Edits to a minibinder against RelE toxin

The target was RelE, the toxin of the bacterial RelEB toxin-antitoxin system.

Target sequence: MITVAETGTFQRKANQLLSEEEKSDLIAYLSENPQSGVLIQNTGGIRKLRWARSGGGKSGGVRVICYFHSEIMPLYLLTVFGKNEKANISMKEKQVLSRLVKELVSFWS

Starting binder sequence: SEAERIREEFARKSEAFAKAYEADPGKSTADHPEYQEVLELIEKRAAGNPPLSAELYVDLIALVLALLL

This is the structural model for those sequences.
């Protein structure tokens, strides 16, 4: 079981999209299953997880973006959105994200 | 404190990028001059000043993702 940390960005968006119960269930799930979801390739390990909402079914859920490196640092809940309004992250954007992730991880090494 | 000043400058430049991106979302993130200013802040601080905290990197990653997705 690992520590889950929320960013301010995640908190702001989750307040609009999830109930407190749904958020609590998500956090409990990720603390037990930190490698859930699919990797967004070329970002240094950022993952996208589809999460169901009460009454919405799986197709009506949200997408949760998180980062997990190892048990030495928290799993970070980075953001959440209901429907992807920007379809794709460009390779240049992924390279910037990967560089930032490498810098973040360096604080624990 | 120096860390608080860096966080404030980072937040201000990231907000400027968010506003510029919303005004012209068809333009690549890399082509927004406001985004380049955020990258330059990171490089300047890494090269010549105390390093940014882990929390500042997490905040930047989250903000960039929220703008891209």
């Amino acid at each position: 079981m690992i520590t889950v940390a929320e960013t301010g960005t995640f908190q702001r968006k989750a307040n609009q999209l999830l109930s407190e119960e749904e958020k609590s269930d998500l956090i409990a799930y990720l603390s037990e299953n930190p490698q859930s979801g699919v990797l967004i390739q070329n970002t240094g390990g950022i993952r996208k997880l589809r999460w169901a909402r009460s009454g919405g079914g799986k197709s009506g859920g949200v997408r949760v973006i998180c980062y997990f490196h190892s048990e030495i640092m928290p799993l970070y809940l980075l953001t959440v959105f209901g429907k992807n309004e920007k379809a794709n992250i460009s390779m240049k954007e992924k390279q910037v994200l990967s560089r930032l992730v490498k810098e973040l991880v360096s604080f624990w090494s | 404190s120096e860390a608080e000043r860096i966080r404030e400058e980072f937040a201000r430049k990231s907000e400027a990028f968010a506003k510029a991106y919303e005004a012209d979302p068809g333009k690549s993130t890399a082509d927004h001059p406001e985004y380049q200013e955020v990258l330059e802040l990171i490089e300047k601080r890494a090269a010549g000043n105390p390093p940014l905290s882990a929390e500042l990197y997490v905040d930047l990653i989250a903000l960039v993702l929220a703008l891209l997705l």

Every structure and binding outcome described here came from computation rather than experiment.

The first design carried Pro25Lys, which appeared inconsequential for predicted binding. Position 25 lay in a binder loop, and neither proline nor lysine kept up a contact with the target. A few contacts shifted elsewhere, but the new positive charge had no partner on RelE. The starting sequence remained the template, the best design so far and the one on which the next edit was made.

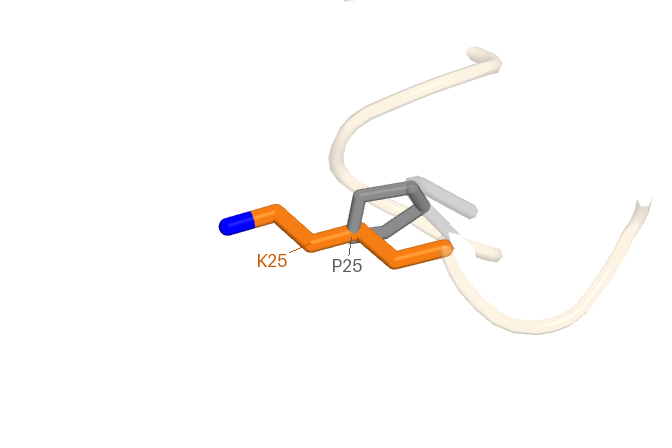
Pro25Lys with the old binder overlaid on the new pose, the old side chain gray and the new one orange; target residues, blue in close-ups, are too distant to appear here. The close-ups each come from a single predicted structure, whose polar contacts are dashed; the text goes by what most predictions agree on, which may be fewer bonds.

In silico, Ile61Trp lowered affinity for the target. From the binder's third helix, Ile61 had rested against a hydrophobic cluster formed by target Leu78, Leu100, Val101 and Leu104. The tryptophan design could not be placed reliably, so its contacts were unknown. The large indole ring may have needed more room than the cluster offered. Isoleucine was kept.

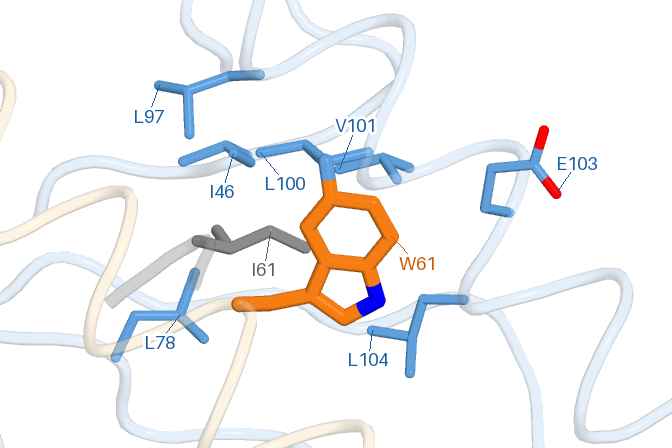
Ile61Trp with target residues including Leu78, Leu100, Val101 and Leu104.

For Tyr57Leu, the computed binding call was about unchanged relative to the template. Tyr57, also in the third helix, had lain against target Glu103, Leu104 and Phe107. Leucine held on to the first two but not Phe107, while binder Tyr35 gained a hydrogen bond to target Glu93. Gains and losses may have balanced in this setting, and the edit was not adopted.

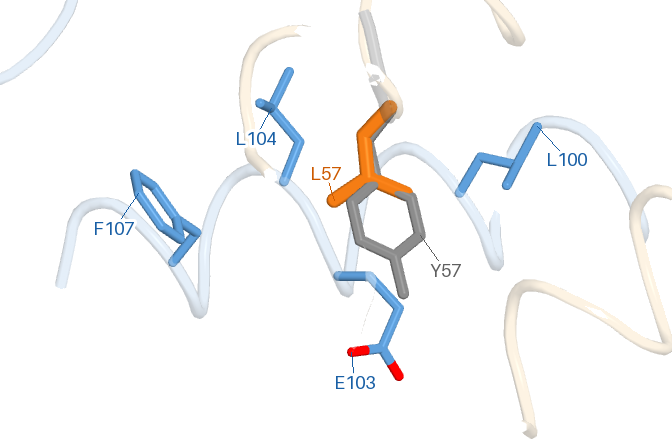
Tyr57Leu beside target Leu100, Glu103, Leu104 and Phe107.

With Leu69Phe, the binder was expected to bind more tightly. Its C-terminal residue, just past the third helix, had touched target Ile65, Phe81 and Ile89 as a leucine. Phenylalanine retained Phe81 and Ile89, and a broad aromatic ring plausibly suited those nonpolar neighbours better. Elsewhere, binder Tyr35 formed a hydrogen bond to target Glu93, and binder Ile42 met target Val96 and Leu100. This design became the template.

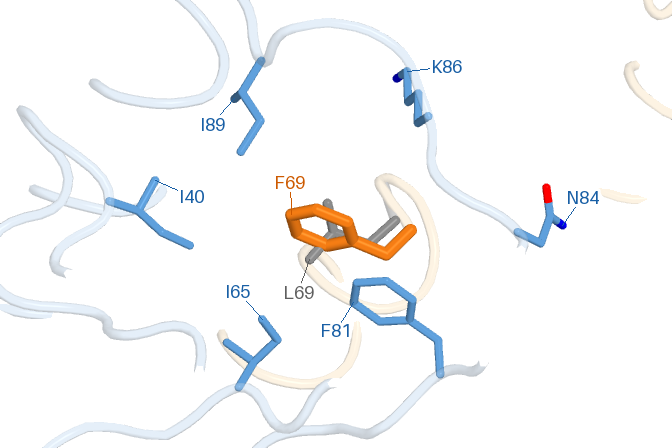
Leu69Phe among target residues including Ile40, Ile65, Phe81 and Ile89.

Leu52Glu was assessed next, and the verdict was a predicted loss. Both side chains, near the start of the third helix, only grazed target Phe107, but binder Tyr57 lost its contact with that ring in the new design. A carboxylate may have been unwelcome so near a hydrophobic surface, although the contacts did not settle the cause. The template kept Leu52.

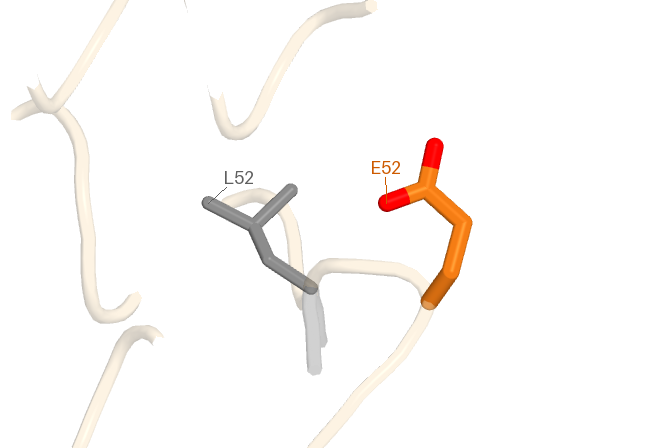
Leu52Glu with the old binder overlaid on the new pose and no target residue near enough to draw.

Carrying Ile61Leu, the binder was predicted to bind the target much as before. Leucine still met target Leu78, Leu100 and Val101, and exchanged Leu104 for Leu97. The cluster seemed to accept either branching of a medium aliphatic side chain, in contrast to tryptophan. The salt bridge from binder Glu43 to target Arg99 also disappeared without evident cost. Ile61 stayed.

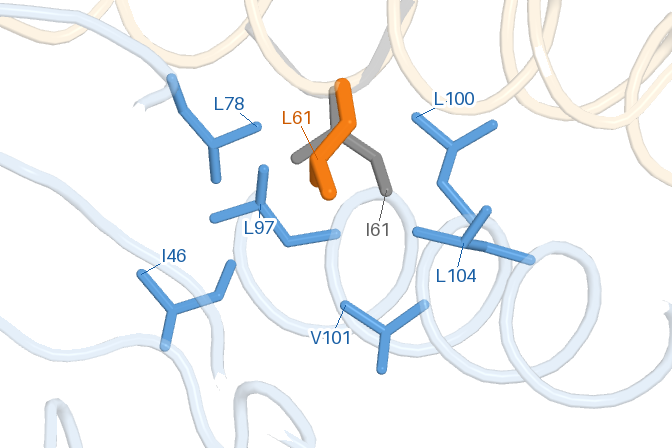
Ile61Leu with target Ile46, Leu78, Leu97, Leu100, Val101 and Leu104.

Gln36His appeared to make little difference to modelled binding. Gln36, in the binder's second helix, had formed a hydrogen bond with target Lys92, whereas histidine found no lasting partner. Hydrogen bonds to a flexible lysine often contribute little because water competes for both groups, which may have applied here. The template was unchanged.

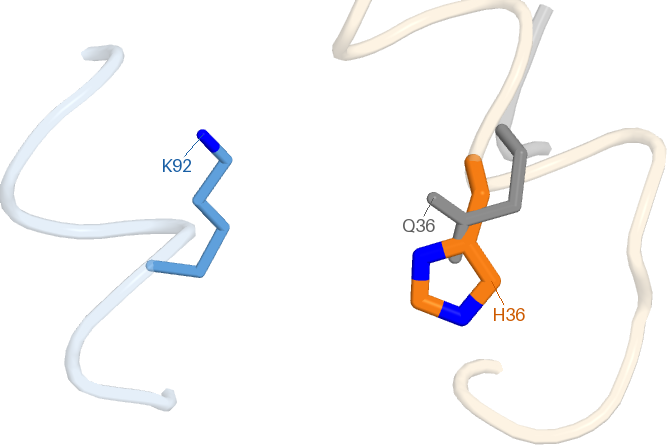
Gln36His near target Lys92.

In silico, Leu60Phe raised affinity for the target by a large margin. Both residues at this third-helix position leaned on target Leu100, and the changes in contact came elsewhere. A binder loop now engaged the target: Ser28 lay against target Lys92 and hydrogen-bonded to target Glu93, and binder Thr29 added a backbone hydrogen bond to the same glutamate. Binder Tyr35 gave up its bond to Glu93, and binder Ile42 left target Val96 and Leu100. The larger ring may have settled the binder in a way that brought the loop within reach. This design, carrying Phe60 and Phe69, became the template.

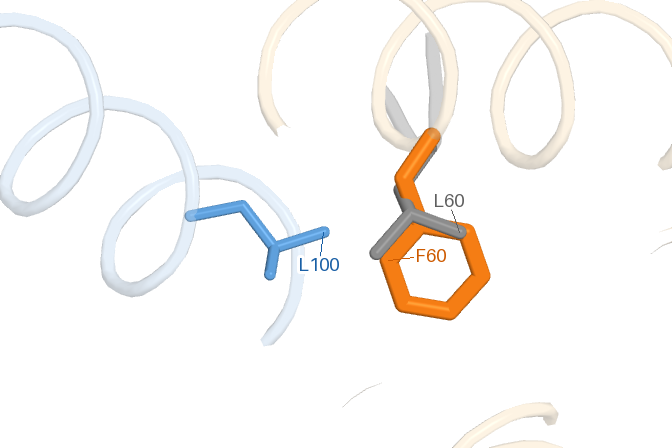
Leu60Phe beside target Leu100.

For Phe69Gln, the computed call was binding much weaker than the template's. In this template, binder Phe69 reached target Ile40, Ile65, Phe81, Lys86 and Ile89, and glutamine kept only Phe81. A flexible polar amide was probably a poor substitute for a ring that covered this mostly hydrophobic patch. The edit was dropped.

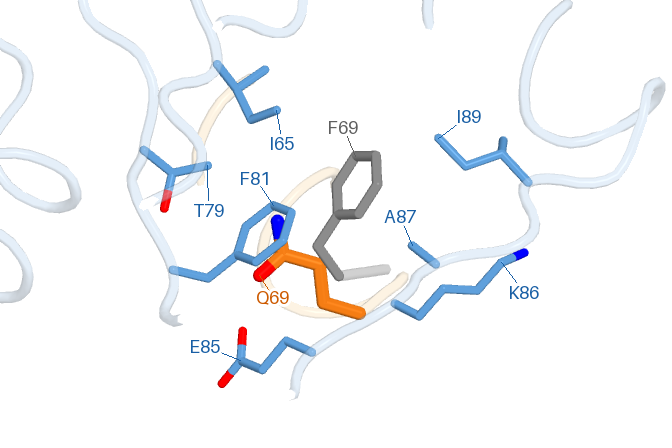
Phe69Gln with target residues including Ile65, Phe81, Lys86 and Ile89.

With Leu68Val, the binder was expected to bind about as tightly. At the end of the third helix, valine touched target Ile89 and Glu93 just as leucine had. The shorter hydrophobic side chain apparently sufficed but offered no advantage, so Leu68 remained.

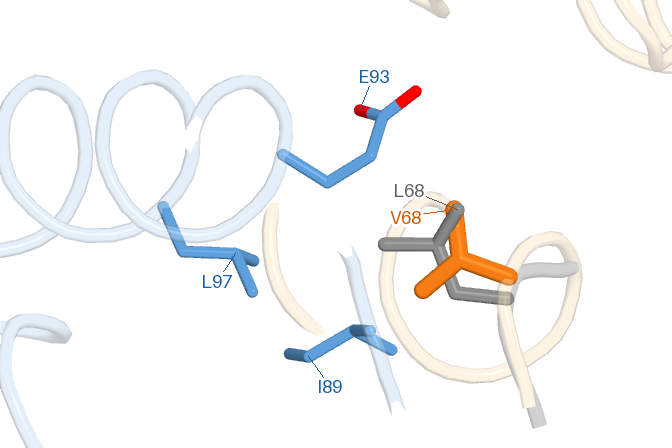
Leu68Val near target Ile89, Glu93 and Leu97.

Tyr57Leu was assessed again, now alongside Phe60 and Phe69, and the verdict was a large predicted loss. Tyrosine and leucine both contacted target Leu100, Glu103, Leu104 and Phe107, so the partners alone did not explain it. The revised interface may have relied more on the breadth of the tyrosine ring. An edit tolerated in the starting sequence had become costly in a later template, and Tyr57 was retained.

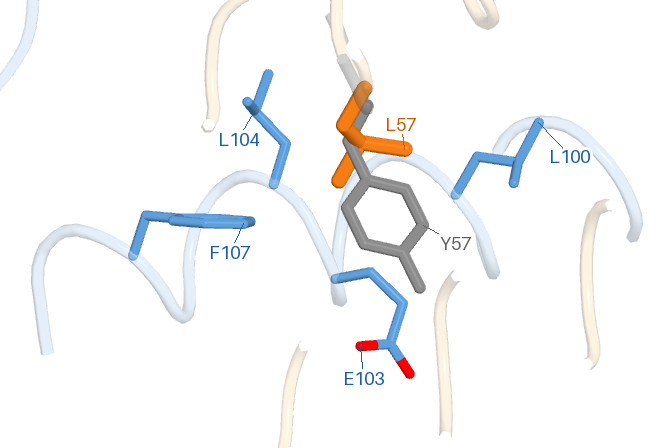
Tyr57Leu in the later template, with target Leu100, Glu103, Leu104 and Phe107.

Given Asp31Glu, the binder was predicted to bind the target about as readily as before. Either acid at this loop position formed a salt bridge with target Lys92, suggesting that the pairing could absorb an extra methylene. Binder Ser28 lost its hydrogen bond to target Glu93, while binder Glu43 regained its salt bridge to target Arg99. The template kept Asp31.

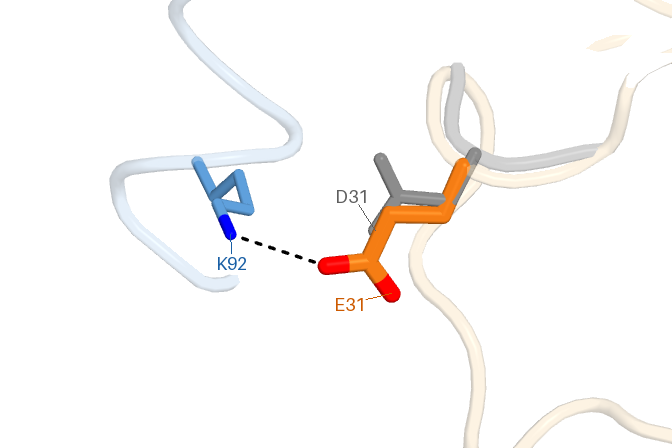
Asp31Glu beside target Lys92.

Pro51Arg appeared inconsequential for computed binding. Neither residue, at the beginning of the third helix, made a persistent contact with RelE. As at binder position 25, replacing a proline away from the interface with a basic residue brought no evident benefit, and the edit was not carried forward.

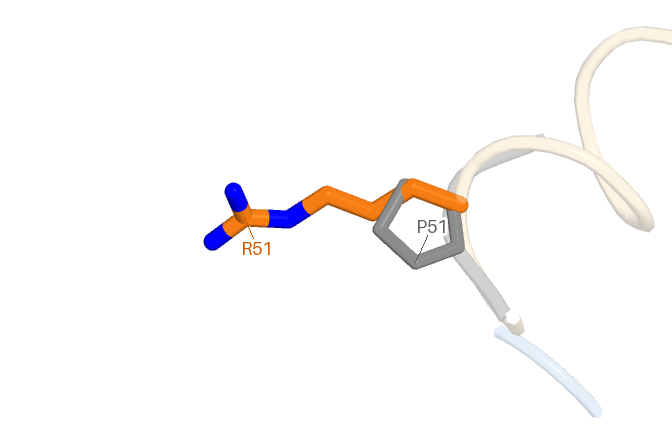
Pro51Arg, with no target residue close enough to be shown.

In silico, Phe69Tyr sharply lowered affinity for the target. Tyrosine still met target Ile65, Phe81 and Ile89 and picked up Ala87, but lost Ile40 and Lys86. Binder Tyr57 also parted from target Leu104. The added hydroxyl made no hydrogen bond to the target, and may have displaced the ring or been costly to remove from water. Together with the glutamine result, this suggested that the patch preferred a wholly nonpolar side chain. Phe69 stayed.

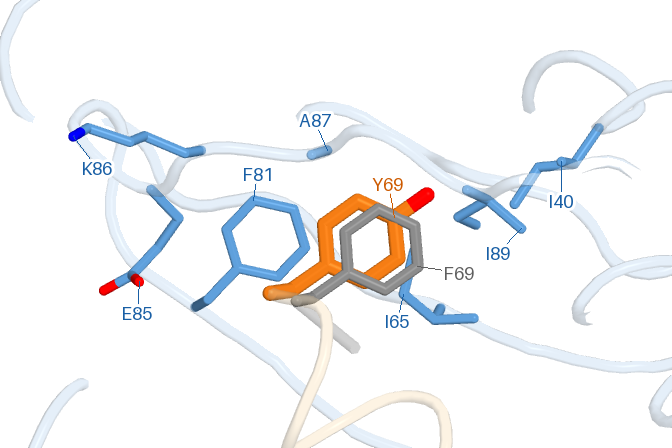
Phe69Tyr with target residues including Ile40, Ile65, Phe81, Lys86, Ala87 and Ile89.

For Asp59Lys, modelled binding was greatly weakened relative to the template. Asp59, in the third helix, had only brushed target Thr7 and Gly8, and lysine had no stable contact. Elsewhere, binder Thr29 lost its packing against target Glu93 and binder Ala54 reached target Trp108. These small changes did not account for so large an effect, though the charge reversal may have disturbed the electrostatics of the binder or the complex. Aspartate was kept.

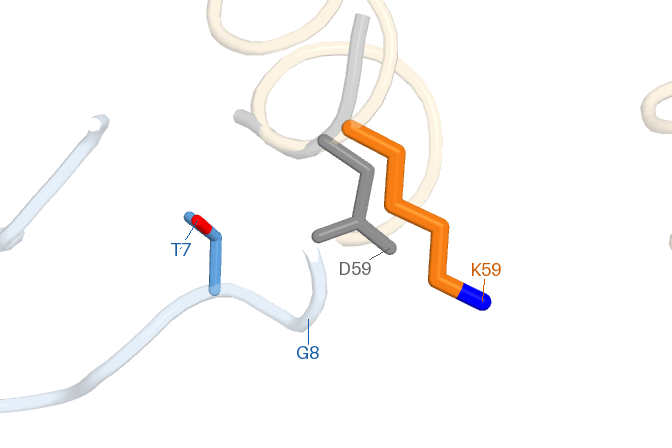
Asp59Lys near target Thr7 and Gly8.

With Thr29Ile, the binder was expected to hold the target about as tightly. This loop residue lost its side-chain hydrogen bond to target Glu93 but kept the backbone bond and the packing there, and isoleucine also reached target Val96. The added hydrophobic contact may have offset the missing hydroxyl, or the backbone bond may have been the part that mattered. The template did not change.

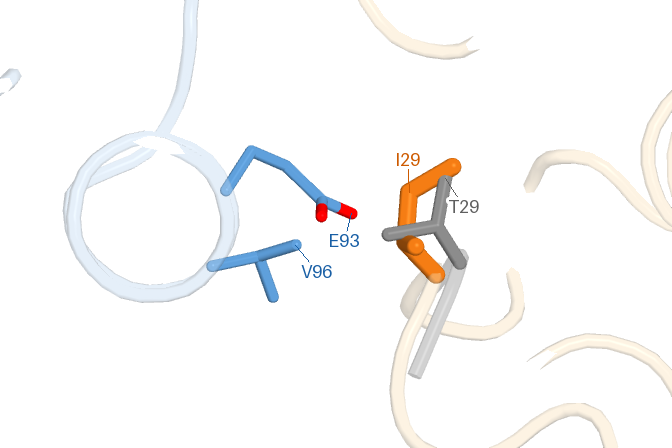
Thr29Ile beside target Glu93 and Val96.

The verdict on Ala54Gln was a predicted loss. Ala54, early in the third helix, had sat against target Phe107. Glutamine preserved that contact, added target Trp108 and hydrogen-bonded to target Tyr76, but among other shifts binder Tyr57 came away from target Leu104. The longer polar side chain may have crowded this aromatic corner enough to outweigh its new contacts. Alanine remained.

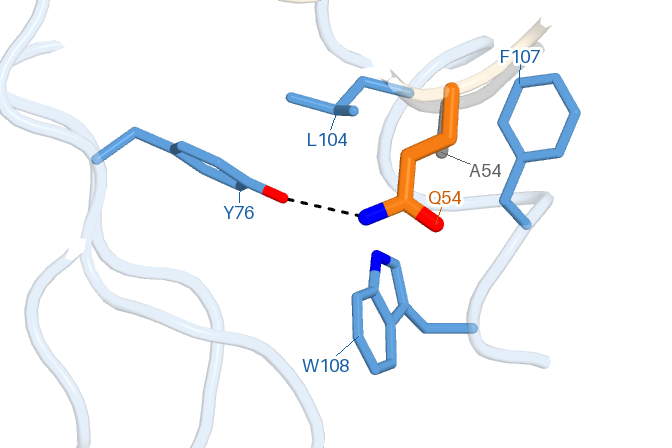
Ala54Gln with target Tyr76, Leu104, Phe107 and Trp108.

Carrying Tyr57Gln, the binder was predicted to bind the target far less readily. Where tyrosine had spanned target Leu100, Glu103, Leu104 and Phe107, glutamine lay against only Leu104 and made a hydrogen bond to the Leu100 backbone. Binder Ser28 also let go of target Lys92 and Glu93, and binder Thr29 lost its backbone bond to Glu93, which binder Tyr35 engaged instead. As with leucine in this template, the result suggested a need for the broad ring. The edit was discarded.

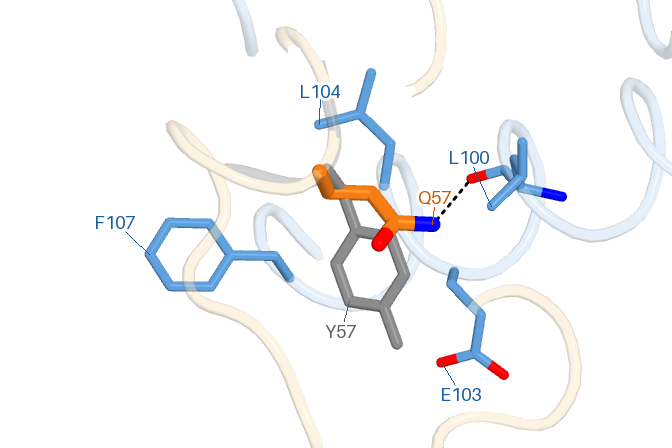
Tyr57Gln beside target Leu100, Glu103, Leu104 and Phe107.

Glu43Gly appeared neutral for predicted binding. In this template Glu43, in the second helix, made only glancing contact with target Arg99, and glycine had no steady partner. Its intermittent salt bridge therefore seemed dispensable. Binder Tyr57 lost target Leu104 here too, so that loss alone was unlikely to explain the Phe69Tyr or Ala54Gln outcomes. The template kept Glu43.

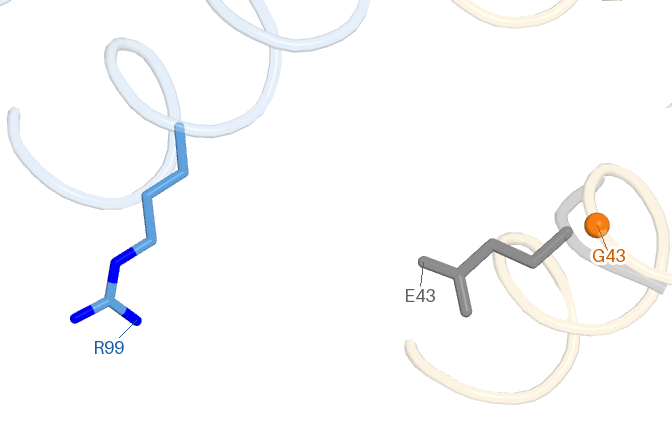
Glu43Gly near target Arg99.

The best design overall combined Leu60Phe and Leu69Phe. It was predicted to bind far better than the starting binder, and its interface was modelled with confidence.

Final binder sequence: SEAERIREEFARKSEAFAKAYEADPGKSTADHPEYQEVLELIEKRAAGNPPLSAELYVDFIALVLALLF

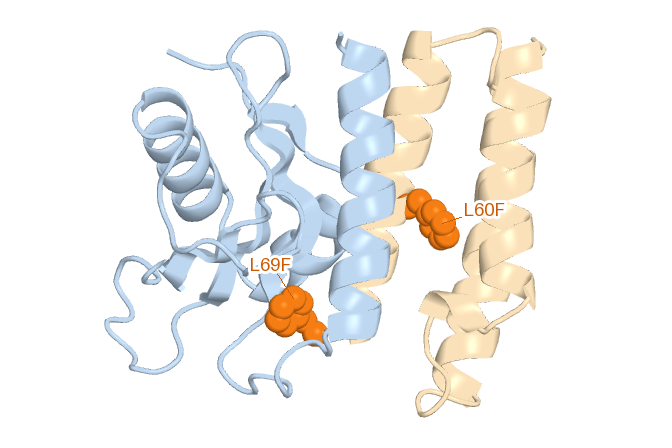
The whole final complex, with the target pale blue, the binder pale orange and the side chains from Leu60Phe and Leu69Phe as orange spheres.

Overall, the predictions favored a binder that laid the hydrophobic face of its third helix on RelE. Binder Val58, Ile61, Ala62, Val64 and Leu65 covered the surface around target Leu78, Leu97, Leu100 and Leu104. Of these only position 61 was varied, and it accepted isoleucine or leucine. Phenylalanine was preferred at binder position 60, against target Leu100, and at position 69, against target Phe81 and Ile89. With both in place, binder position 57 did best with tyrosine, reaching from target Leu100 to Phe107. A small alanine suited binder position 54, and either leucine or valine served at 68.

Beside this hydrophobic face, the favored design met target Lys92 and Glu93 with a loop, through binder Ser28, the backbone of position 29 and an acid at 31. The edits tried at binder positions 25, 36, 43 and 51 mattered little. The predictions argued against tryptophan at 61, a polar group at 69 (even a single hydroxyl), leucine or glutamine at 57 in the final setting, and glutamine at 54. They also disfavored glutamate at 52 and lysine at 59, although those positions scarcely reached the target.